The target was an HTH cro/C1-type domain-containing protein.

Target sequence: MKPTTSPYDVAEHLRTPEEMAAYLEACIEEADGDAAFIAKALGDIARAQGMTQVARDSGLSRESLYKALSGERSPSFDTILKVVSALGLKLSASVRSEAEVA

Starting nanobody (VHH), numbered sequentially along the chain: QLQLVESGGGLVQAGGSLRLSCTASGSTSLMGWFRQGPGKEREFVAVIFARAGLAYYVDSVKGRFTISRDNAKNTLYLQMNSLKSEDTAVYYCAALDHLIGDPAYWGKGTRVTVSS

Structure prediction before any mutation:
């Protein structure tokens, strides 16, 4: 029988844009190409900002936003860009570290 | 199947320190510590990313506990300083596939008792 745990939601630690950006960057590094992991991370940030507001700003219904960020499917890159923009974030690129490039 | 083995629990006086260790049988991306006090549900304590190194803590332990990881040894640590009686619990190492919901794997736990 699985132990019962008190609910924990990482969104409680995502209170500022800086915390949200740091979280997303850490999840992207951790995911190592796993799109579902990144989608779930965007979902965590969206819940911290408010799903209704993020859906409005991204042009998605709340249901569509939830499904796209559930990690159960691969959302289109267009969808990801809309969500990132709605969260007040922007994507940038940097060269991978020497340990990761080798 | 991933196996997690905790160690380092014991009896310690309030204000003291203790370091818990957890050795994993394989690699995992997210590991953390949970604890279960007498008559309570198991609660989150801390989590750390394997690659990014970012850590999160429950508010009641911030500034007192430090989670860390030695990826070469597949070992997770919890440095517990300024211990209080309310920190008395069985501490469980856990491996997570996501930061929400129940962990995918649990250790068997190590008991920490803080006496006044």
């Amino acid at each position: 029988m699985k132990p019962t745990t008190s609910p924990y939601d990482v969104a409680e630690h995502l209170r500022t844009p800086e915390e949200m950006a740091a979280y997303l960057e850490a999840c992207i590094e951790e995911a190592d190409g796993d799109a579902a992991f990144i989608a779930k991370a965007l979902g965590d940030i969206a819940r911290a900002q408010g799903m209704t507001q993020v859906a409005r700003d991204s042009g998605l219904s709340r249901e569509s936003l939830y499904k796209a960020l559930s990690g159960e499917r691969s959302p289109s890159f267009d969808t990801i860009l809309k969500v990132v923009s709605a969260l007040g974030l922007k994507l940038s690129a940097s060269v991978r570290s020497e340990a990761e490039v080798a | 199947q991933l196996q997690l083995v905790e160690s380092g629990g014991g009896l310690v006086q309030a204000g003291g320190s203790l370091r818990l260790s957890c050795t994993a049988s394989g690699s995992t991306s997210l590991m953390g510590w949970f604890r279960q006090g007498p008559g309570k549900e198991r609660e989150f304590v801390a989590v750390i990313f394997a690659r990014a190194g970012l850590a999160y803590y429950v508010d009641s332990v911030k500034g007192r506990f430090t989670i860390s990881r030695d990826n070469a040894k597949n070992t997770l640590y919890l440095q517990m300083n300024s211990l209080k009686s309310e920190d008395t619990a069985v501490y469980y190492c856990a491996a997570l596939d996501h930061l929400i919901g129940d962990p995918a794997y649990w250790g068997k736990g190590t008991r920490v008792t803080v006496s006044s």

All structures and binding effects described here were predicted by computation, and none was measured.

## Candidate 1: Gly101→Ile

The predicted verdict on Gly101→Ile in the binder was neutral. Glycine had only grazed target Tyr8, whereas isoleucine lay against Pro7 and Tyr8 and made a backbone hydrogen bond to Thr5. The added contacts brought no evident advantage, and the starting design remained the incumbent.

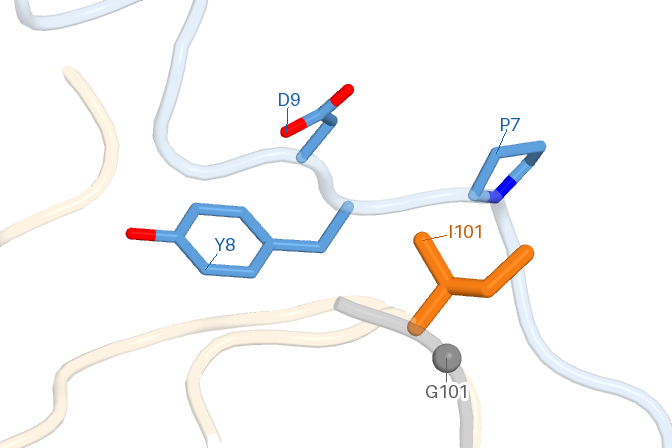
Gly101→Ile beside target Pro7, Tyr8 and Asp9, with the old residue in gray, the new one in orange and target residues in blue. Here and below, any dashes link polar atoms that lie close in one sampled model; only those that persist from model to model count as bonds in the text.

## Candidate 2: Ala52→Ser

In modelled binding, the Ala52→Ser variant was essentially unchanged. Alanine had touched target Ala26 and Glu29 and hydrogen-bonded through its backbone to Glu30. The more polar serine kept only the Ala26 contact, but binder Leu30 gained one with target Glu30, perhaps in compensation.

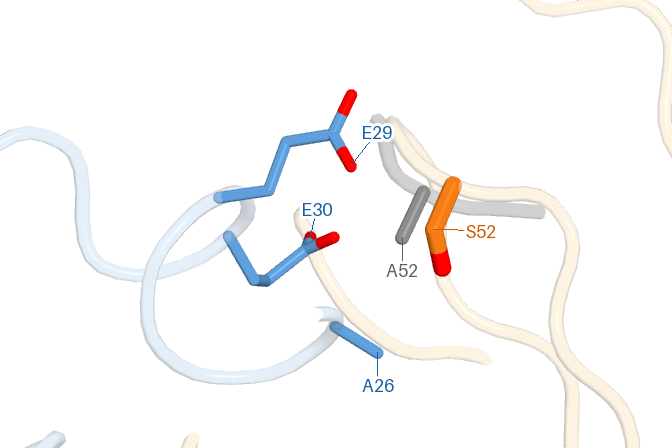
Ala52→Ser with target Ala26, Glu29 and Glu30.

## Candidate 3: Ser29→Gly

Ser29→Gly amounted to a neutral change in predicted binding. Serine had rested against target Glu30, which glycine scarcely reached. Hydrogen bonds from binder Arg51 to the target Glu29 backbone and from the binder Ala52 backbone to Glu30 also disappeared, apparently at little cost.

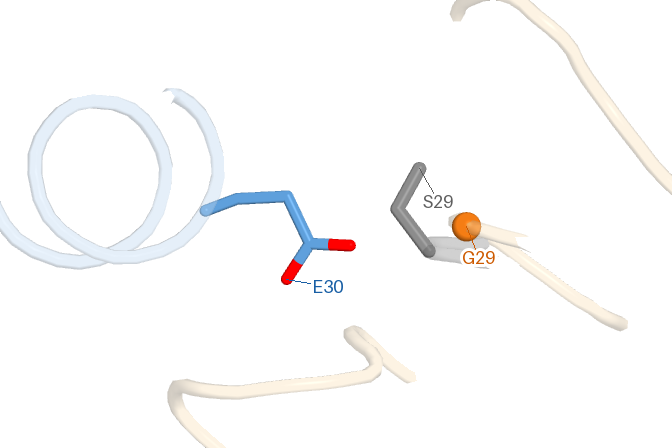
Ser29→Gly next to target Glu30.

## Candidate 4: Phe49→Gln

Introducing Phe49→Gln brought a decline in predicted binding. The phenyl ring had covered Tyr23, Ala26, Cys27 and Glu30 along one face of a target helix. The glutamine variant could not be placed reliably, so its contacts were unknown, but a polar amide was probably a poor match for this largely nonpolar patch.

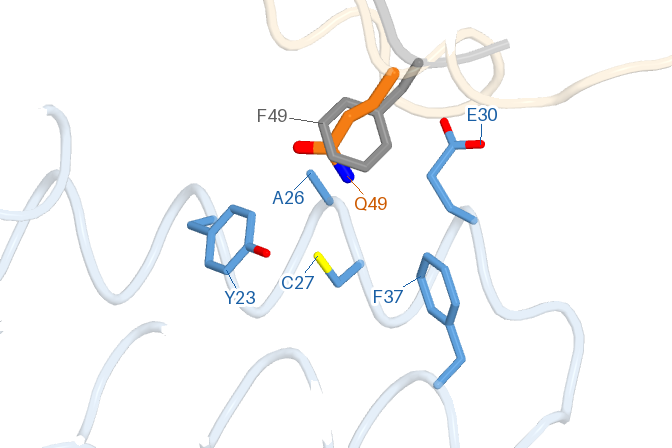
Phe49→Gln with target Tyr23, Ala26, Cys27, Glu30 and Phe37.

## Candidate 5: Leu99→Ile

For Leu99→Ile, the computed verdict was neutral. Both isomers sat against target Val10 and Tyr23, suggesting that this hydrophobic site tolerated a shift in side-chain branching. The incumbent kept its leucine.

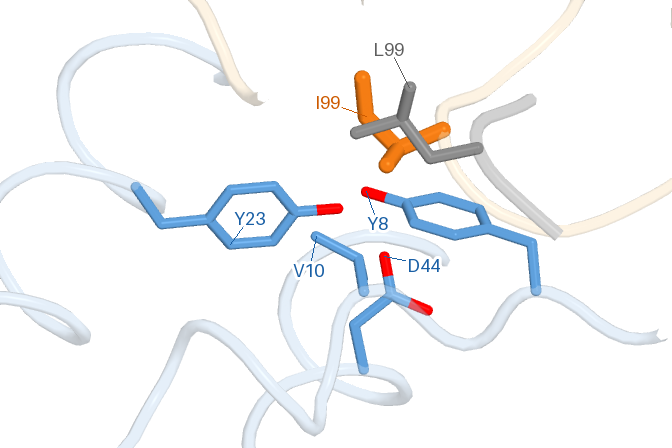
Leu99→Ile among target Tyr8, Val10, Tyr23 and Asp44.

## Candidate 6: Ile100→Met/Pro103→Ala

As to predicted binding, the Ile100→Met/Pro103→Ala variant was level with the incumbent. Isoleucine had pressed against target Asp44, while the more flexible methionine only brushed Tyr8, Asp44 and Arg47. Binder position 103 made no lasting contact as either proline or alanine.

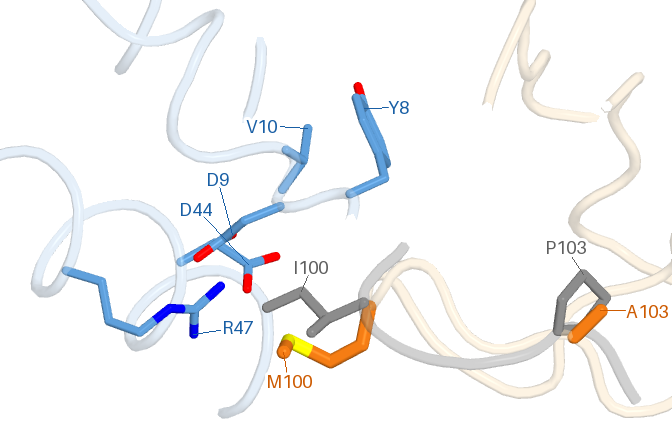
Ile100→Met/Pro103→Ala with target Tyr8, Val10, Asp44 and Arg47.

## Candidate 7: Asp102→Thr

Overall, Asp102→Thr was predicted to be a neutral change. Aspartate had only just reached target Thr5, and threonine had no stable partner. A hydrogen bond formed between the backbones of binder Gly101 and target Tyr8, while the one from binder Arg51 to the target Glu29 backbone was lost.

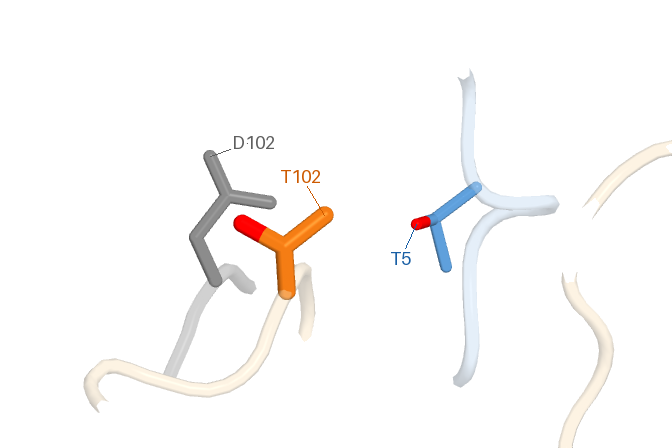
Asp102→Thr near target Thr5.

## Candidate 8: Arg51→Lys

With Arg51→Lys came an improvement in predicted binding. Arginine had formed a salt bridge with target Asp32 and a hydrogen bond to the Glu29 backbone, but it also lay near the target's positively charged Arg96. Lysine gave up both bonds, yet still packed against Glu29 and Glu30 and kept the backbone hydrogen bond to Glu30.

Although also positive, lysine no longer came close to Arg96, so relief of repulsion may have outweighed the lost bonds. This candidate became the incumbent.

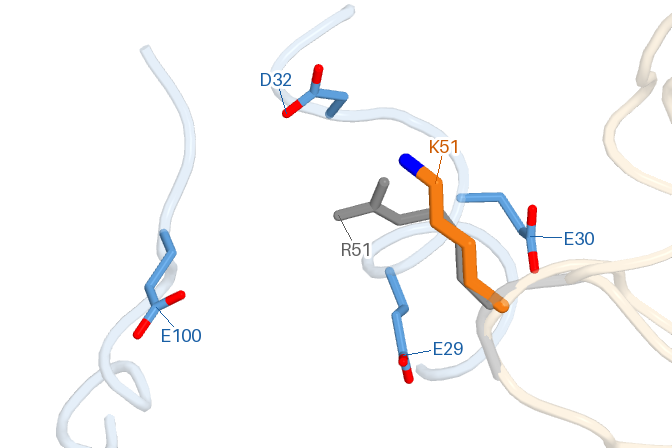
Arg51→Lys with target Glu29, Glu30, Asp32 and Glu100.

## Candidate 9: Phe49→Trp/Leu99→Gln

The verdict on Phe49→Trp/Leu99→Gln was a predicted loss. The larger ring at 49 retained target Ala26, Cys27 and Glu30 but exchanged Tyr23 for Phe37. Gln99 still touched target Tyr23, though without the Val10 contact or the backbone hydrogen bond to Tyr23 that leucine made in the incumbent.

Binder His98 and Trp106 also parted from target Lys40 and Pro3, respectively, and a new salt bridge from Lys51 to target Asp32 did not make up the difference. Either mutation could have been responsible.

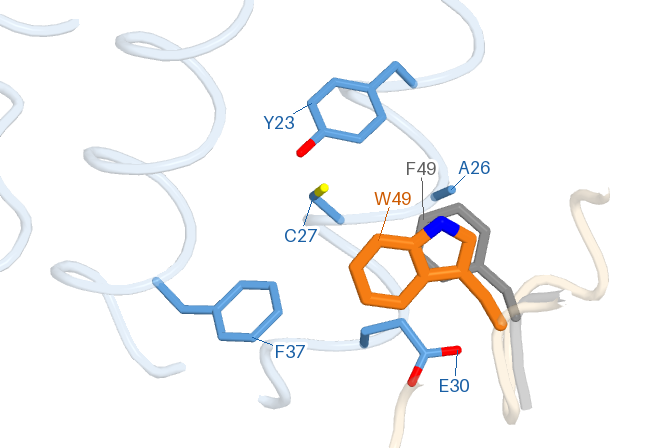
Phe49→Trp with target Tyr23, Ala26, Cys27, Glu30 and Phe37.

## Candidate 10: Leu99→Ile/Asp102→Glu

Modelled binding was impaired in the Leu99→Ile/Asp102→Glu variant. Isoleucine stayed against target Val10 and Tyr23 but lacked the backbone hydrogen bond to Tyr23. Glutamate traded a glancing contact with target Thr5 for one with Pro3, and binder Lys51 again paired with target Asp32. Isoleucine alone had been neutral, which cast suspicion on the longer acid, although that earlier comparison preceded Lys51.

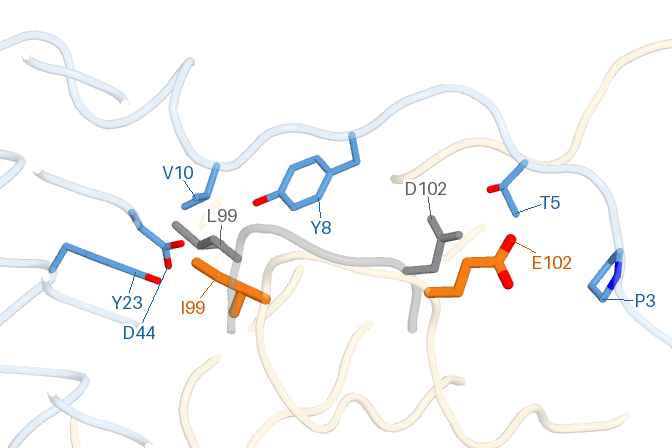
Leu99→Ile/Asp102→Glu with target Pro3, Thr5, Val10 and Tyr23.

## Candidate 11: Tyr56→Leu

Tyr56→Leu amounted to a setback in computed binding. Tyrosine had leaned on target His13 and Tyr23, whereas leucine merely skimmed Val10 and Tyr23. Binder Leu54 picked up a Tyr23 contact, but Leu99 lost target Val10, and Arg42 lost its backbone hydrogen bond with target Thr4. The aromatic ring seemed to supply a reach and flat surface that leucine lacked.

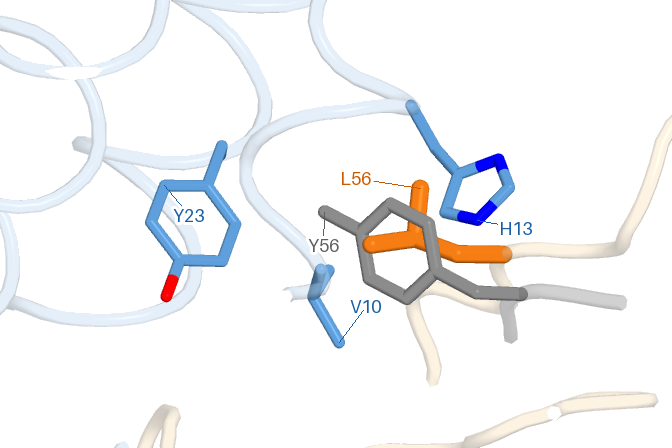
Tyr56→Leu beside target Val10, His13 and Tyr23.

## Candidate 12: His98→Trp

Introducing His98→Trp lowered predicted binding. In the incumbent, histidine nestled against target Phe37, Lys40 and Ala41 and hydrogen-bonded to the Phe37 backbone. Tryptophan lost that bond and the Ala41 contact, while binder Ile100 and Trp106 no longer packed against target Asp44 and Pro3, respectively. The site appeared to suit a compact polar ring better than a bulky one.

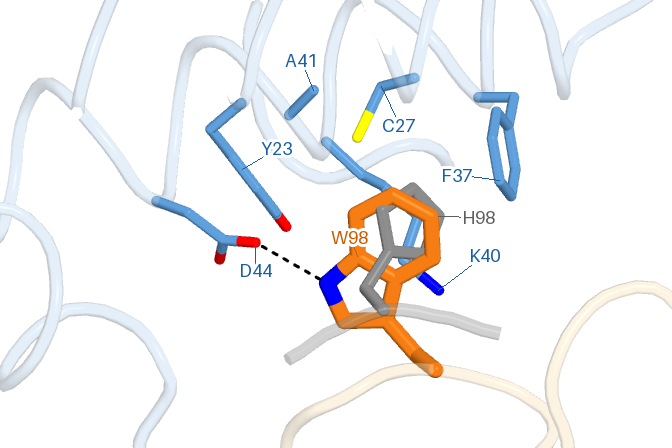
His98→Trp with target Phe37, Lys40, Ala41 and Asp44.

## Candidate 13: Lys51→Tyr/His98→Leu

For Lys51→Tyr/His98→Leu, the computed verdict was a loss. Tyrosine preserved the packing and backbone hydrogen bond with target Glu30, but it lost Glu29 and offered no positive charge to this acidic patch. Leucine, whose side chain cannot hydrogen-bond, made only faint contact with target Phe37 and Lys40. The result fitted a preference for His98, although the two effects could not be separated.

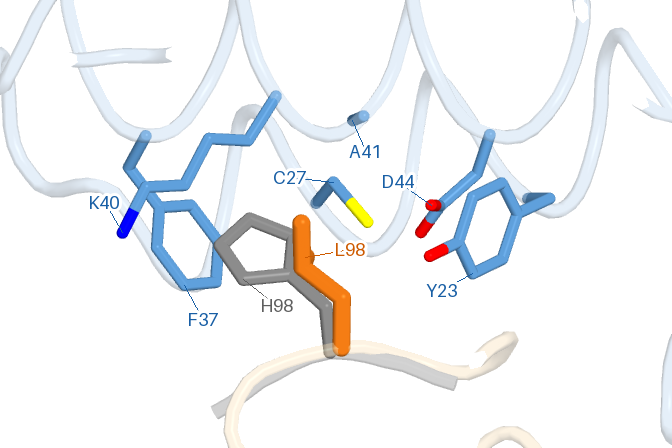
His98→Leu with target Phe37, Lys40 and Ala41.

## Candidate 14: Lys51→Tyr/Leu99→Tyr

In predicted binding, the Lys51→Tyr/Leu99→Tyr variant was impaired. Tyr51 retained only the backbone hydrogen bond to target Glu30. Tyr99 still met target Val10 and Tyr23 but lost the backbone hydrogen bond to the latter, and binder Trp106 left target Pro3. Poorer packing at 51, extra bulk at 99 or both may have contributed.

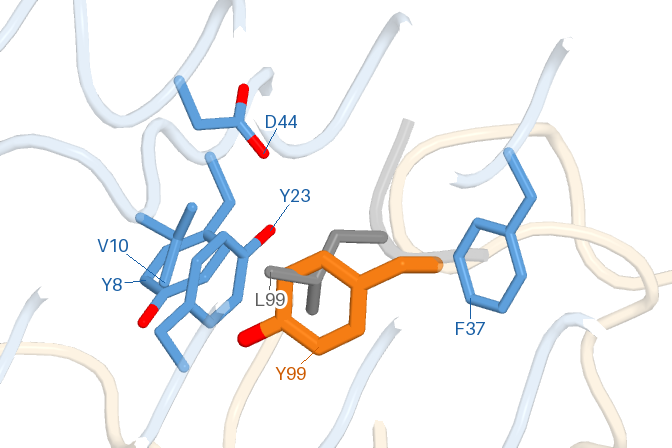
Leu99→Tyr near target Val10, Tyr23 and Phe37, with the old binder laid onto the new pose.

## Candidate 15: Phe49→Asn/Leu99→Tyr

Taken together, Phe49→Asn/Leu99→Tyr was a large predicted setback. Both original residues had contacted target Tyr23 and nearby nonpolar groups, and no dependable arrangement of the complex emerged after their replacement. A small amide at 49 echoed the unfavorable glutamine, but Tyr99 may have added to the damage.

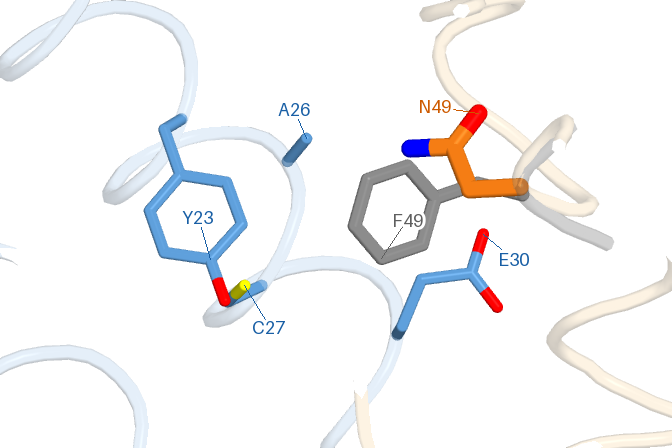
Phe49→Asn with target Tyr23, Ala26, Cys27 and Glu30.

## Candidate 16: Ala50→Gly

With Ala50→Gly came a decline in modelled binding. Alanine's backbone had hydrogen-bonded to target Glu30. Glycine made no persistent contact, and the backbone bond from binder Ala52 to the same glutamate vanished too. Because glycine allows more backbone freedom, the methyl group may have served to hold this loop in shape.

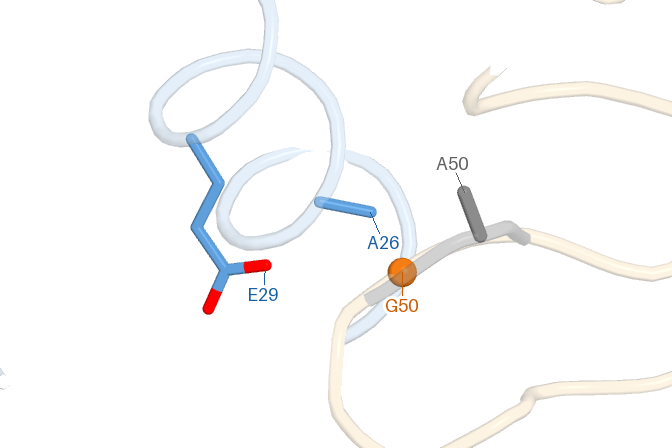
Ala50→Gly near target Ala26 and Glu29, with the old binder superimposed on the new pose.

## Candidate 17: Ile100→Phe/Gly101→Asp

The verdict on Ile100→Phe/Gly101→Asp was a predicted gain. In the incumbent, isoleucine touched target Val10, Asp44 and Arg47. Phenylalanine kept these and reached Ala48, though backbone hydrogen bonds to Lys40 and Asp44 were lost. Asp101 formed a salt bridge with target Lys40, where glycine had lacked a steady partner.

Binder Glu41 also gained a hydrogen bond to the target Ser6 backbone, and Asp97 met target Phe37. Broader packing and charge pairing were both plausible causes, but neither mutation was tested alone. Both were carried into the new incumbent.

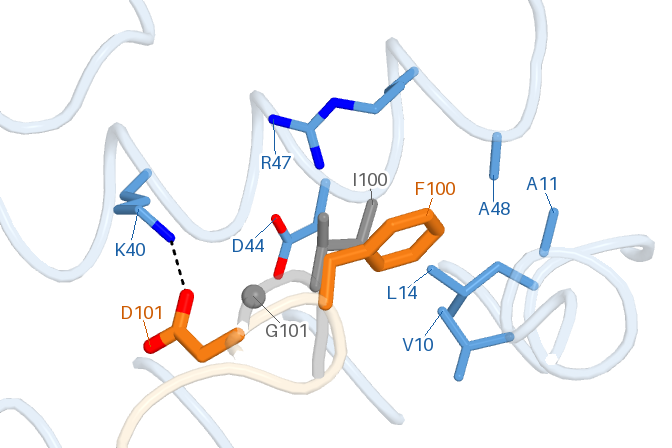
Ile100→Phe/Gly101→Asp with target Val10, Lys40, Asp44, Arg47 and Ala48.

## Candidate 18: Phe100→Arg/Ala104→Leu

Computed binding was about unchanged in the Phe100→Arg/Ala104→Leu variant. Arginine kept none of phenylalanine's contacts, and position 104 had no regular target partner before or after. The binder shifted, so that Glu41 let go of target Ser6 and Arg42 of target Pro3. Meanwhile, its Phe44 backbone bonded to that of Ser6, Val47 met target Tyr8 and Phe49 reached target Phe37. These gains may have offset the losses, and the incumbent stood.

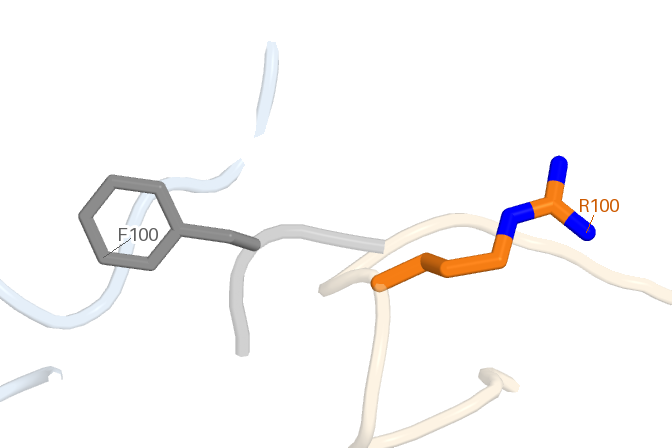
Phe100→Arg, with the old binder laid onto the new pose and no target residue near enough to be drawn.

## The resulting design

The best design carried Arg51→Lys/Ile100→Phe/Gly101→Asp. It was predicted to bind far better than the starting nanobody, with moderate confidence in the modelled interface.

Its sequence: QLQLVESGGGLVQAGGSLRLSCTASGSTSLMGWFRQGPGKEREFVAVIFAKAGLAYYVDSVKGRFTISRDNAKNTLYLQMNSLKSEDTAVYYCAALDHLFDDPAYWGKGTRVTVSS

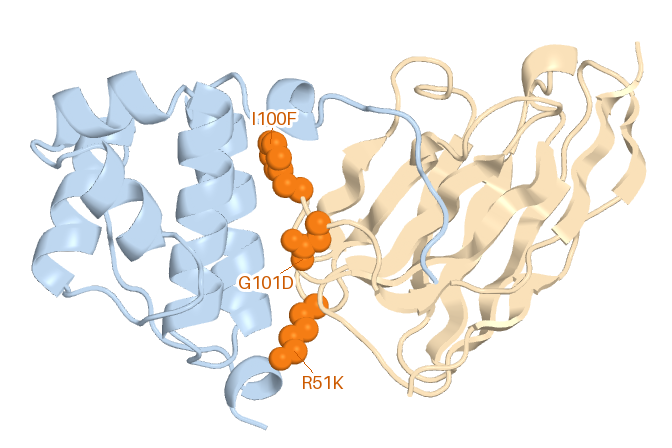
The whole final complex, with the target in pale blue, the binder in pale orange and the side chains that differ from the start as orange spheres.

## What this target asked of a binder

The predictions favored a hydrophobic cluster around target Tyr23, built from phenylalanine at binder position 49, tyrosine at 56 and an aliphatic residue, preferably leucine, at 99. Beside it, they favored alanine at 50, in a loop whose backbone bonded to target Glu30, and lysine over arginine at 51.

Along the target helix from Phe37 to Ala48, the preference was for a compact, hydrogen-bonding histidine at 98, and for Phe100 together with an aspartate at 101 facing target Lys40. The ring at 100 appeared replaceable when the pose shifted. Binder Glu41, Arg42, Phe44 and Trp106 held the target's N-terminal segment, but their side-chain preferences went untested.

The predictions argued against amides at 49, glycine at 50, leucine at 56 and tryptophan at 98. Tryptophan at 49, tyrosine at 51, leucine at 98, glutamine or tyrosine at 99 and glutamate at 102 appeared only in unfavorable pairs, so the case against each was less certain.